Researcher: The target is a pentapeptide repeat-containing protein from Nostoc sp.: MDGEELRRRYAAGEINFSGLNLSGVNISGSEPMEDVFINIDLSGINLSGANLTDTILAGANLTDANLSNTNLTGANLGQCKLIRANLSGANLTKACLDVVKFMDSDMRGAEL

The starting design is a 69-residue minibinder: MSRIDRVRREAKEALRRIAPGKTVEEVEFRIEPDGTIVLVFRIIDPQGNYSEVELTADPNDPDAILRML

A model of the two together, with the target as the first chain:
């Protein structure tokens, strides 16, 4: 599944994308190396257990998202909203967290 | 020690537990005009690369920062 398909399915009301291999996928549609940030709404998305290594999530609204037990190694989360996001057990090593605010989120068992 | 000072110290210790082998430094503490508490840590790997983690809390509940960690 590529990023355009994921965005289309989410916009159609699908929220469960758990356990998928999305390594390297541009999920948000942003181009952070070009300083282009798309504020796509992905609130409530279930990505639990997904392989998100080297993904681009930059600019996404991930409020209430389930990112538990994800591999986010090398992912770009710059400018994301992670309010009430579940990041428990997530691997965030080498992730880009620039301009990210964590409020009421769960990072227990995560690795930075 | 104030409640906020305790939270700053304990948040650093908690971040050290979830960032093993890395250096954790508080790089900013501020209270926004609306009272929002903002605490920023830099997590530095042995090669000198780093991430910044910005933790925010309601002015009446600084311990919410600790509950995230």
């Amino acid at each position: 599944m590529d990023g355009e398909e994921l965005r289309r399915r989410y916009a159609a009301g699908e929220i469960n994308f758990s356990g998928l291999n999305l390594s390297g996928v541009n999920i948000s549609g942003s181009e952070p190396m070009e300083d282009v940030f798309i504020n796509i709404d992905l609130s409530g998305i279930n990505l639990s257990g997904a392989n998100l290594t080297d993904t681009i999530l930059a600019g996404a609204n991930l409020t209430d998202a389930n990112l538990s037990n994800t591999n986010l190694t090398g992912a770009n989360l710059g400018q994301c909203k992670l309010i009430r996001a579940n990041l428990s057990g997530a691997n965030l090593t080498k992730a880009c967290l620039d301009v990210v605010k964590f409020m009421d989120s769960d990072m227990r068992g995560a690795e930075l | 020690m104030s409640r906020i000072d305790r939270v700053r110290r304990e948040a650093k210790e908690a971040l050290r537990r979830i960032a093993p082998g890395k250096t954790v430094e508080e790089v900013e503490f501020r209270i926004e005009p609306d009272g929002t508490i903002v605490l920023v840590f830099r997590i530095i790997d042995p090669q000198g690369n780093y991430s910044e983690v910005e933790l925010t809390a309601d002015p009446n509940d600084p311990d919410a920062i600790l509950r995230m960690l």

Where do they meet?

Modeller: Along the target's C-terminal stretch. The binder's third strand pairs with target Phe102, its first helix and following loop lie against Glu111 and Leu112, and its second helix reaches Phe102 through Ser105, plus Met107. Residues numbered above 69 here are the target's, and the rest are the binder's. Every structure and effect on binding is computed by a predictive model rather than measured.

Researcher: Glu52 grazes Leu97, Glu54 touches Lys101 and pairs with the Phe102 backbone, and Leu55 rests on Phe102. Would the binder bind better or worse after Glu52→Arg + Glu54→His + Leu55→Lys?

Modeller: Far worse, by prediction, with no reliable bound arrangement. Added positive charge near Lys101 and a lost hydrophobic contact could both contribute. The starting design remains our reference, meaning the best so far, on which each mutant is built.

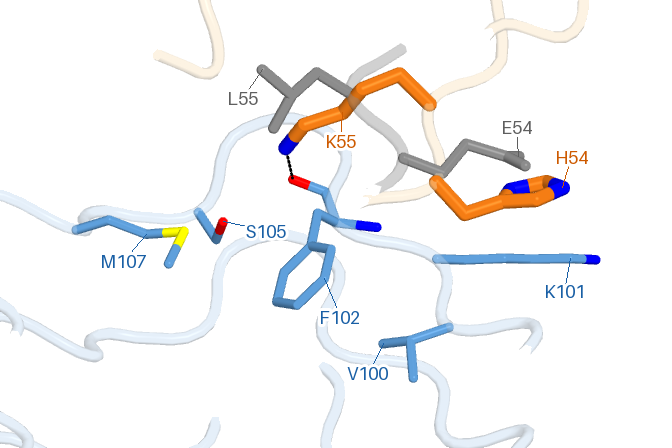
Glu54→His and Leu55→Lys near target Lys101 and Phe102, with old side chains gray, new ones orange and target residues blue. Only one of the repeated predictions is pictured each time, with dashes for its possible hydrogen bonds; only those that persist from model to model count as bonds in the text.

Researcher: Leu15 brushes Leu112, Val53 sits on Phe102, and Met68 lies along Phe102 through Ser105, bonding to the Met107 backbone. Quick sanity check on Leu15→Ile + Val53→Ile + Met68→Arg: gain, loss, or wash?

Modeller: A large predicted gain, making this the reference. Ile53 reaches both Phe102 and Met107, Arg68 adds a salt bridge to Asp104 and a backbone bond to Arg108, and Ile15 has no lasting contact. The binder shifts, bringing Ile18 onto Met107 and Tyr50 into pairing with Val99, while Leu55 leaves Phe102. Fuller packing and complementary charge may both help, but no mutation can be credited alone.

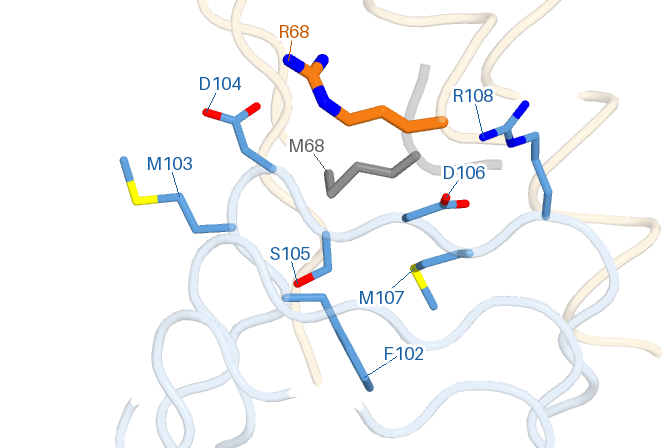
Met68→Arg beside target Asp104, Ser105, Met107 and Arg108.

Researcher: Ile18 now nestles against Met107, Ala110 and Leu112. Tyr50 pairs with Val99, and Glu52 with Val100 and Phe102. Assume Ile18→Asn + Tyr50→Phe + Glu52→Arg were introduced. Is binding predicted to drop?

Modeller: Yes, predicted to drop steeply, and the binder cannot be placed with confidence. Polar asparagine on a hydrophobic patch is one suspect, and the charge reversal another.

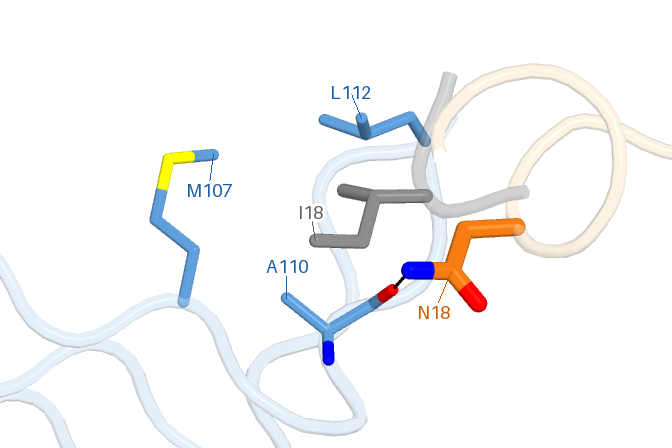
Ile18→Asn among target Met107, Ala110 and Leu112.

Researcher: Tyr50 holds Val99 through its backbone. Would binding be better or worse after Tyr50→Ile alone?

Modeller: Better, the prediction says, so Ile50 joins the reference. It keeps that pairing, and its backbone gains a hydrogen bond to Asp98. Beta-branched isoleucine favors an extended chain, which may help settle this end of the strand.

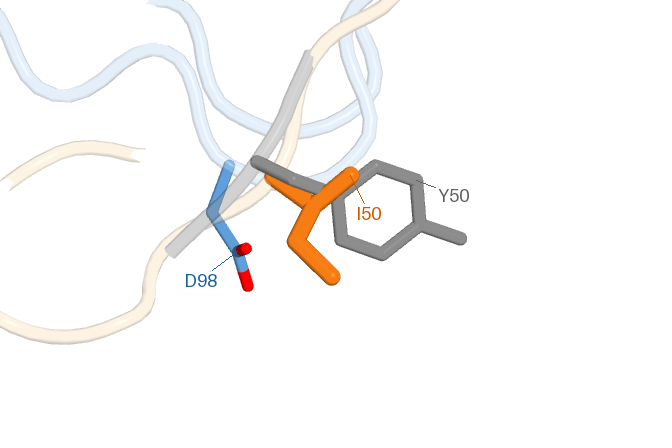
Tyr50→Ile next to target Asp98.

Researcher: Lys22, in the loop, leans on Leu112 and hydrogen-bonds to its backbone. Is Lys22→Arg a gain, loss, or wash?

Modeller: A wash, as modelled, so lysine stays. Arginine only skims Ala95, Leu97 and Leu112, and Ile50 loses its bond to Asp98. The contacts don't explain why those losses cost so little.

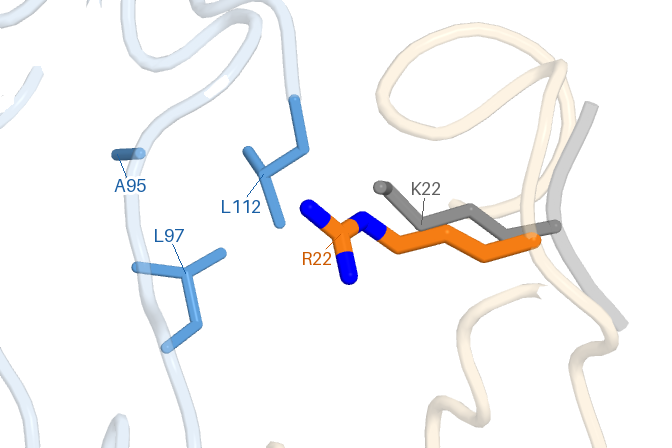
Lys22→Arg with target Ala95, Leu97 and Leu112.

Researcher: Ser51 touches Leu97 and Val100, Ile53 presses on Phe102 and Met107, and the terminal Leu69 hardly reaches Met107 and Arg108. With Ser51→Ile + Ile53→Tyr + Leu69→Trp, is binding predicted to drop?

Modeller: Yes, a severe drop is predicted, and no convincing complex emerges. All three side chains grow, so crowding is plausible, especially at the two strand positions already facing the target.

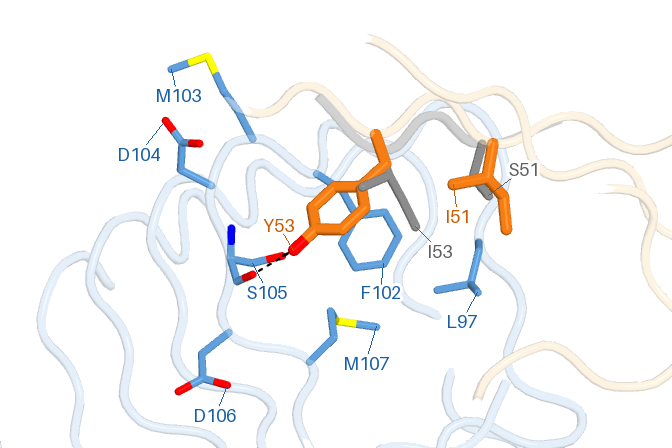
Ile53→Tyr and Ser51→Ile near target Leu97, Phe102 and Met107.

Researcher: In the first helix, Ile18 currently contacts Met107 and Leu112, with a backbone bond to the latter. Better or worse after Ile18→His?

Modeller: Much worse in the prediction. Histidine keeps the backbone bond but trades that packing for contact with Arg108 and a hydrogen bond to the Ala110 backbone. Arg68 also loses its bond to Arg108. The new polar contacts seem a poor substitute for an aliphatic side chain against methionine and leucine.

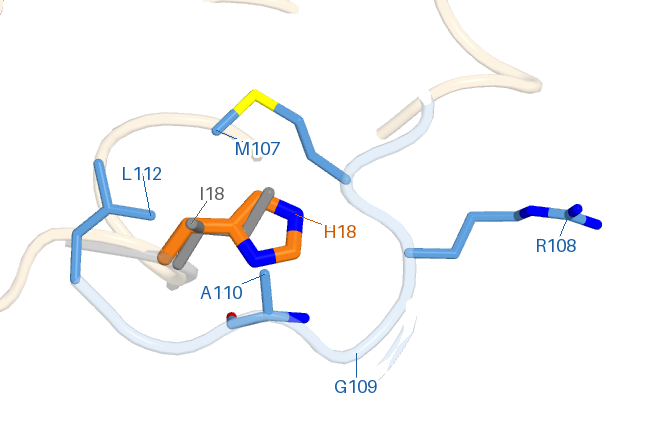
Ile18→His amid target Met107, Arg108, Ala110 and Leu112.

Researcher: Ser51 meets Leu97 and Val100, Glu52 pairs with Val100 and Phe102, and Leu55 just brushes Asp104. Quick check on Ser51→Asn + Glu52→Tyr + Leu55→Ile: gain, loss, or wash?

Modeller: A heavy computed loss, without a dependable binding position. Asparagine may be too large and polar for its hydrophobic neighbors, though removing Glu52 could matter too.

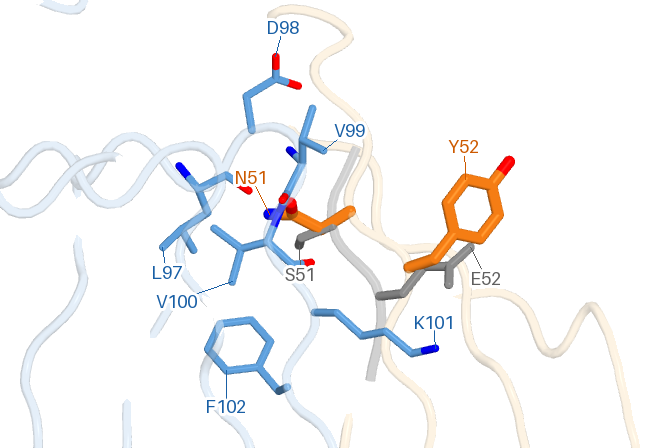
Ser51→Asn and Glu52→Tyr, overlaid on the reference's pose, beside target Leu97 through Phe102.

Researcher: Thr56, late in the third strand, sits against Asp104 and hydrogen-bonds to it through both backbone and side chain. Assume Thr56→Ile were introduced. Is binding expected to fall?

Modeller: Yes, it's expected to fall sharply. Isoleucine scarcely meets Asp104, and contacts with Leu97, Asp98 and Ser105 disappear elsewhere. Both side chains are beta-branched, so the missing hydroxyl is the likely cause.

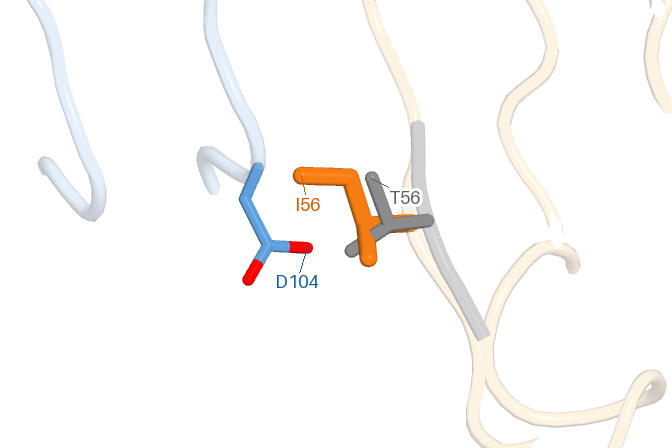
Thr56→Ile beside target Asp104.

Researcher: Ser51 lies against Leu97 and Val100. Would the binder do better or worse after Ser51→Ala?

Modeller: Better, as computed, and Ala51 is carried into the reference. It touches only Val100, while Ile18 picks up Ala110 and Lys22 stops leaning on Leu112. A methyl group probably suits this nonpolar spot better than a hydroxyl, which must shed water to fit there.

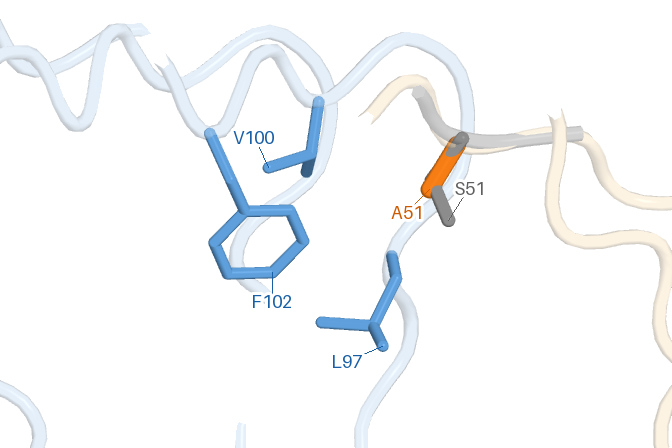
Ser51→Ala near target Leu97, Val100 and Phe102.

Researcher: With Ala51 touching just Val100, is Ala51→Met a gain, loss, or wash?

Modeller: A large predicted loss. Methionine reaches Leu97 and Phe102 but leaves Val100, and the bond from Ile50 to Asp98 goes. The longer side chain may wedge the strand away despite its new hydrophobic contacts.

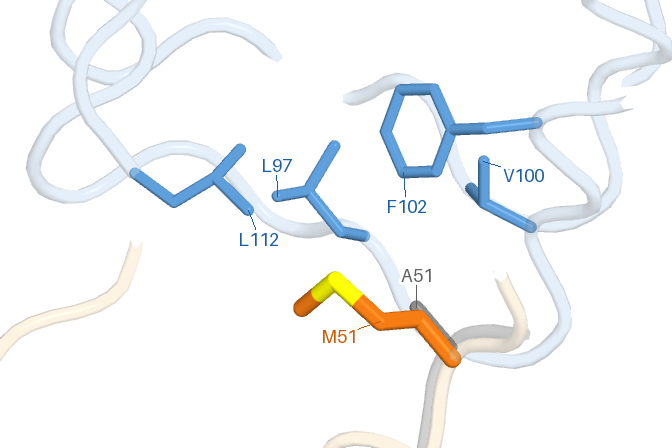
Ala51→Met among target Leu97, Val100, Phe102 and Leu112.

Researcher: Ile50 bonds to Asp98 and Val99 through its backbone. Suppose Ile50→Lys were made. Is binding predicted to drop?

Modeller: No, predicted to stay level, and the reference keeps isoleucine. Both bonds persist, and the Arg67 backbone gains one to Arg108. Position 50 seems to work mainly through its backbone, so beta-branching is not required, and the earlier advantage over tyrosine remains partly unexplained.

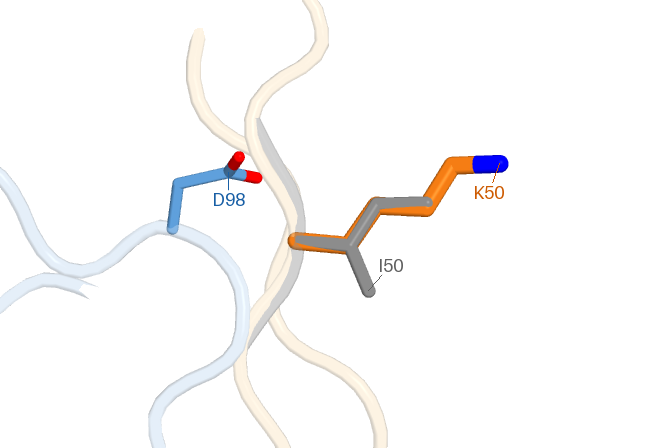
Ile50→Lys next to target Asp98.

Researcher: Back to Ala51, resting on Val100. Better or worse after Ala51→Glu?

Modeller: Far worse, according to the prediction, which finds no trustworthy placement. Glutamate probably adds both excess bulk and an unpaired charge to a tight hydrophobic space.

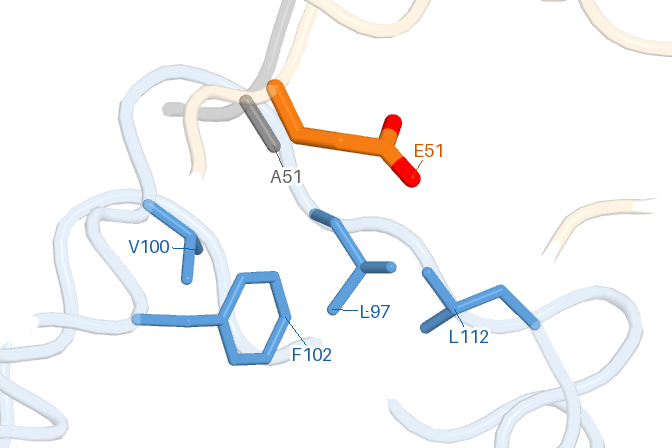
Ala51→Glu with target Leu97, Val100, Phe102 and Leu112.

Researcher: Leu55 makes only glancing contact with Asp104. Quick sanity check on Leu55→Gln: gain, loss, or wash?

Modeller: A predicted wash, so leucine remains. Glutamine hydrogen-bonds to the Ser105 backbone, but that may merely replace bonds both groups would otherwise make with water.

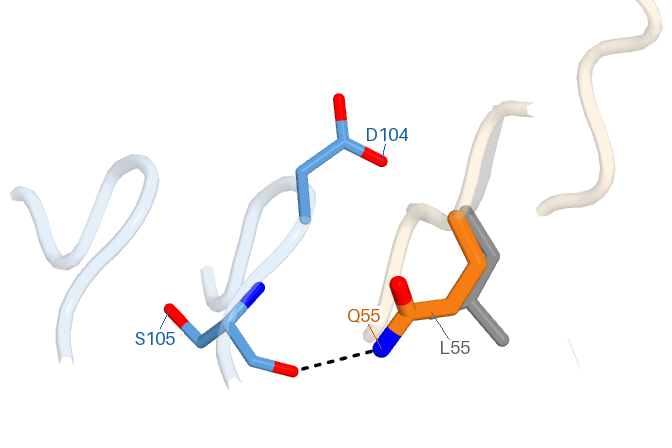
Leu55→Gln beside target Asp104 and Ser105.

Researcher: Assume Ala51→Leu were introduced, replacing the methyl group against Val100. Is binding predicted to drop?

Modeller: Yes, predicted to drop a long way. Like methionine, leucine reaches Leu97 and Phe102. Meanwhile Asn49 leaves Asp98, and Ile50 loses its bonds to Asp98 and Val99. That supports the idea that bulk here pries open the neighboring strand pairing.

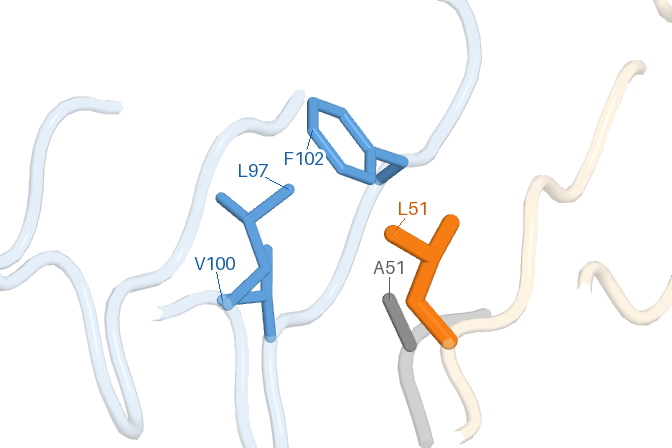
Ala51→Leu near target Leu97, Val100 and Phe102.

Researcher: Ile18 covers Met107, Ala110 and Leu112, Ile43 in the second strand grazes Leu112, and Glu52 pairs with Val100 and Phe102. Better or worse after Ile18→Val + Ile43→Thr + Glu52→Leu?

Modeller: Much worse, as modelled. Val18 keeps only Leu112, Thr43 has no persistent contact, and Leu52 preserves the backbone pairing. Leu69 gains contact with Met107. Valine's shorter reach could explain the loss, but the other mutations may share the blame.

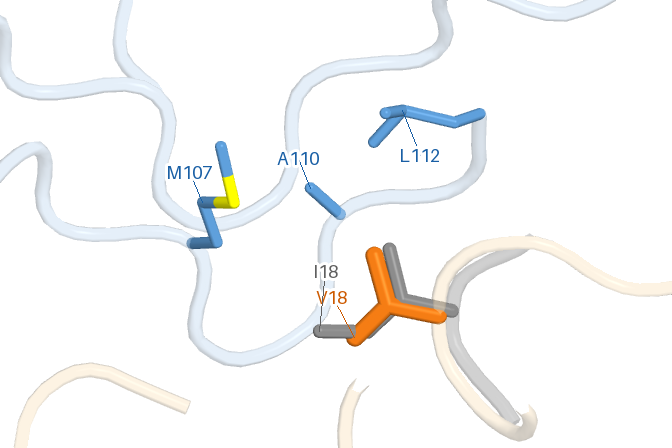
Ile18→Val among target Met107, Ala110 and Leu112.

Researcher: Lys22 bonds to the Leu112 backbone, and Ile50 to Asp98 and Val99. Glu54 pairs with Phe102 and Asp104 while touching Met103. Is Lys22→Val + Ile50→Met + Glu54→Arg a gain, loss, or wash?

Modeller: A major predicted loss, leaving the bound geometry uncertain. Valine cannot supply lysine's side-chain hydrogen bond, and arginine reverses a charge on the pairing strand. Either might contribute.

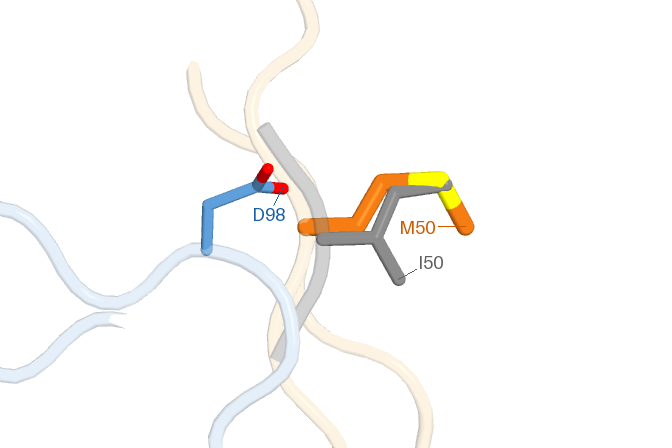
Ile50→Met, overlaid on the reference's pose, next to target Asp98.

Researcher: Ile50, Glu52 and Glu54 supply backbone bonds along Asp98 to Asp104. Given Ile50→Met + Glu52→Phe + Glu54→Arg, is binding expected to drop?

Modeller: Yes, expected to drop greatly. All three retain their contacts, although Ile18 slips off Met107 and Ala110. The local contacts don't explain it. Removing two acidic side chains near Lys101 may be unfavorable, but no mutant isolates that.

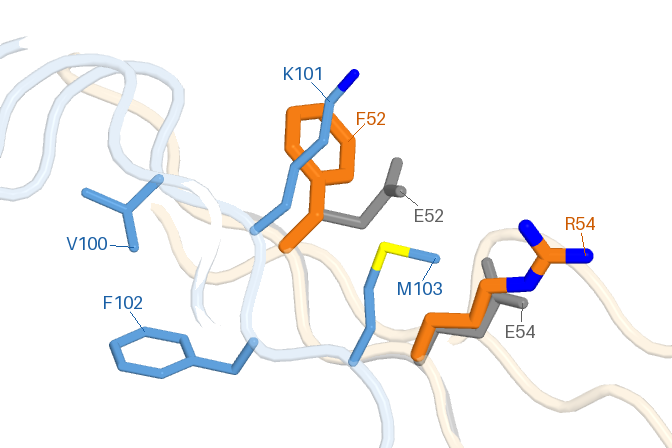
Glu54→Arg and Glu52→Phe along target Val100, Lys101, Phe102 and Met103.

Researcher: Thr56 holds Asp104 by backbone and hydroxyl. Would binding be better or worse after Thr56→Lys?

Modeller: Far worse, by prediction. Lysine still touches Asp104 and keeps the backbone bond, but the side-chain hydrogen bond is gone and no salt bridge replaces it. Taken with isoleucine, this suggests that a short, well-placed hydroxyl matters more here than opposite charge.

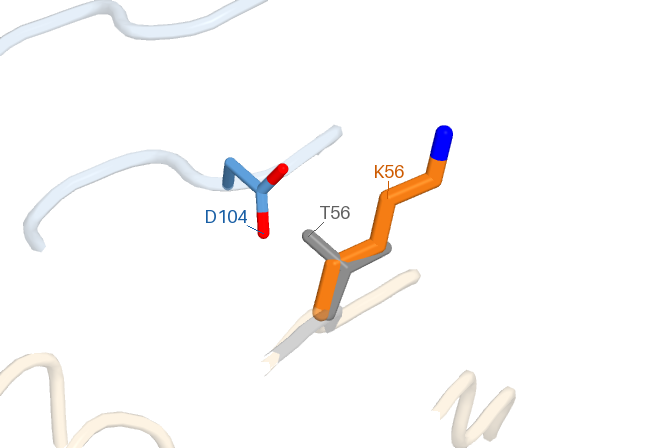
Thr56→Lys beside target Asp104.

Researcher: Which design comes out best overall?

Modeller: The one carrying Leu15→Ile + Tyr50→Ile + Ser51→Ala + Val53→Ile + Met68→Arg, which has a confidently modelled interface and is predicted to bind far better than the start: MSRIDRVRREAKEAIRRIAPGKTVEEVEFRIEPDGTIVLVFRIIDPQGNIAEIELTADPNDPDAILRRL

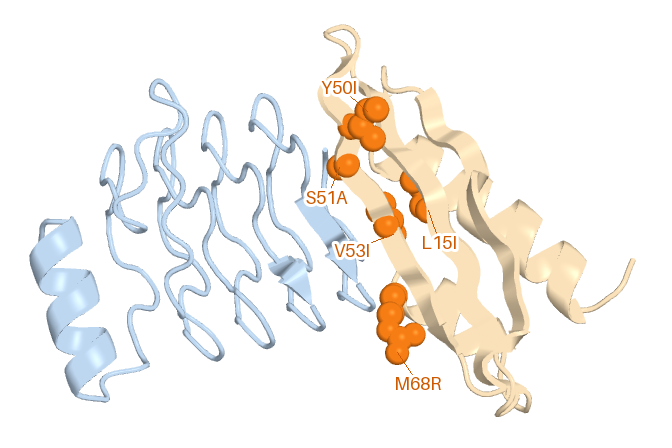
The whole final complex, with the target pale blue, the binder pale orange and side chains that differ from the start as orange spheres.

Researcher: What does this target want from a binder?

Modeller: The predictions favor a strand whose backbone bonds along target Asp98 to Asp104 through binder positions 50, 52, 54 and 56. They favor tiny, nonpolar Ala51 against Val100, the Thr56 hydroxyl on Asp104, and aliphatic Ile18 across Met107, Ala110 and Leu112. Ile53 on Phe102 and Met107, and Arg68 beside Asp104, also belong to the favored interface, though their benefit appears only in a combined mutant.

There is predicted room for lysine at 50, arginine at 22 or glutamine at 55. The predictions disfavor bulk or negative charge at 51, histidine at 18, and losing the hydroxyl at 56. They also lean toward keeping Glu52 and Glu54: every mutant replacing either fares far worse, though always with other mutations alongside.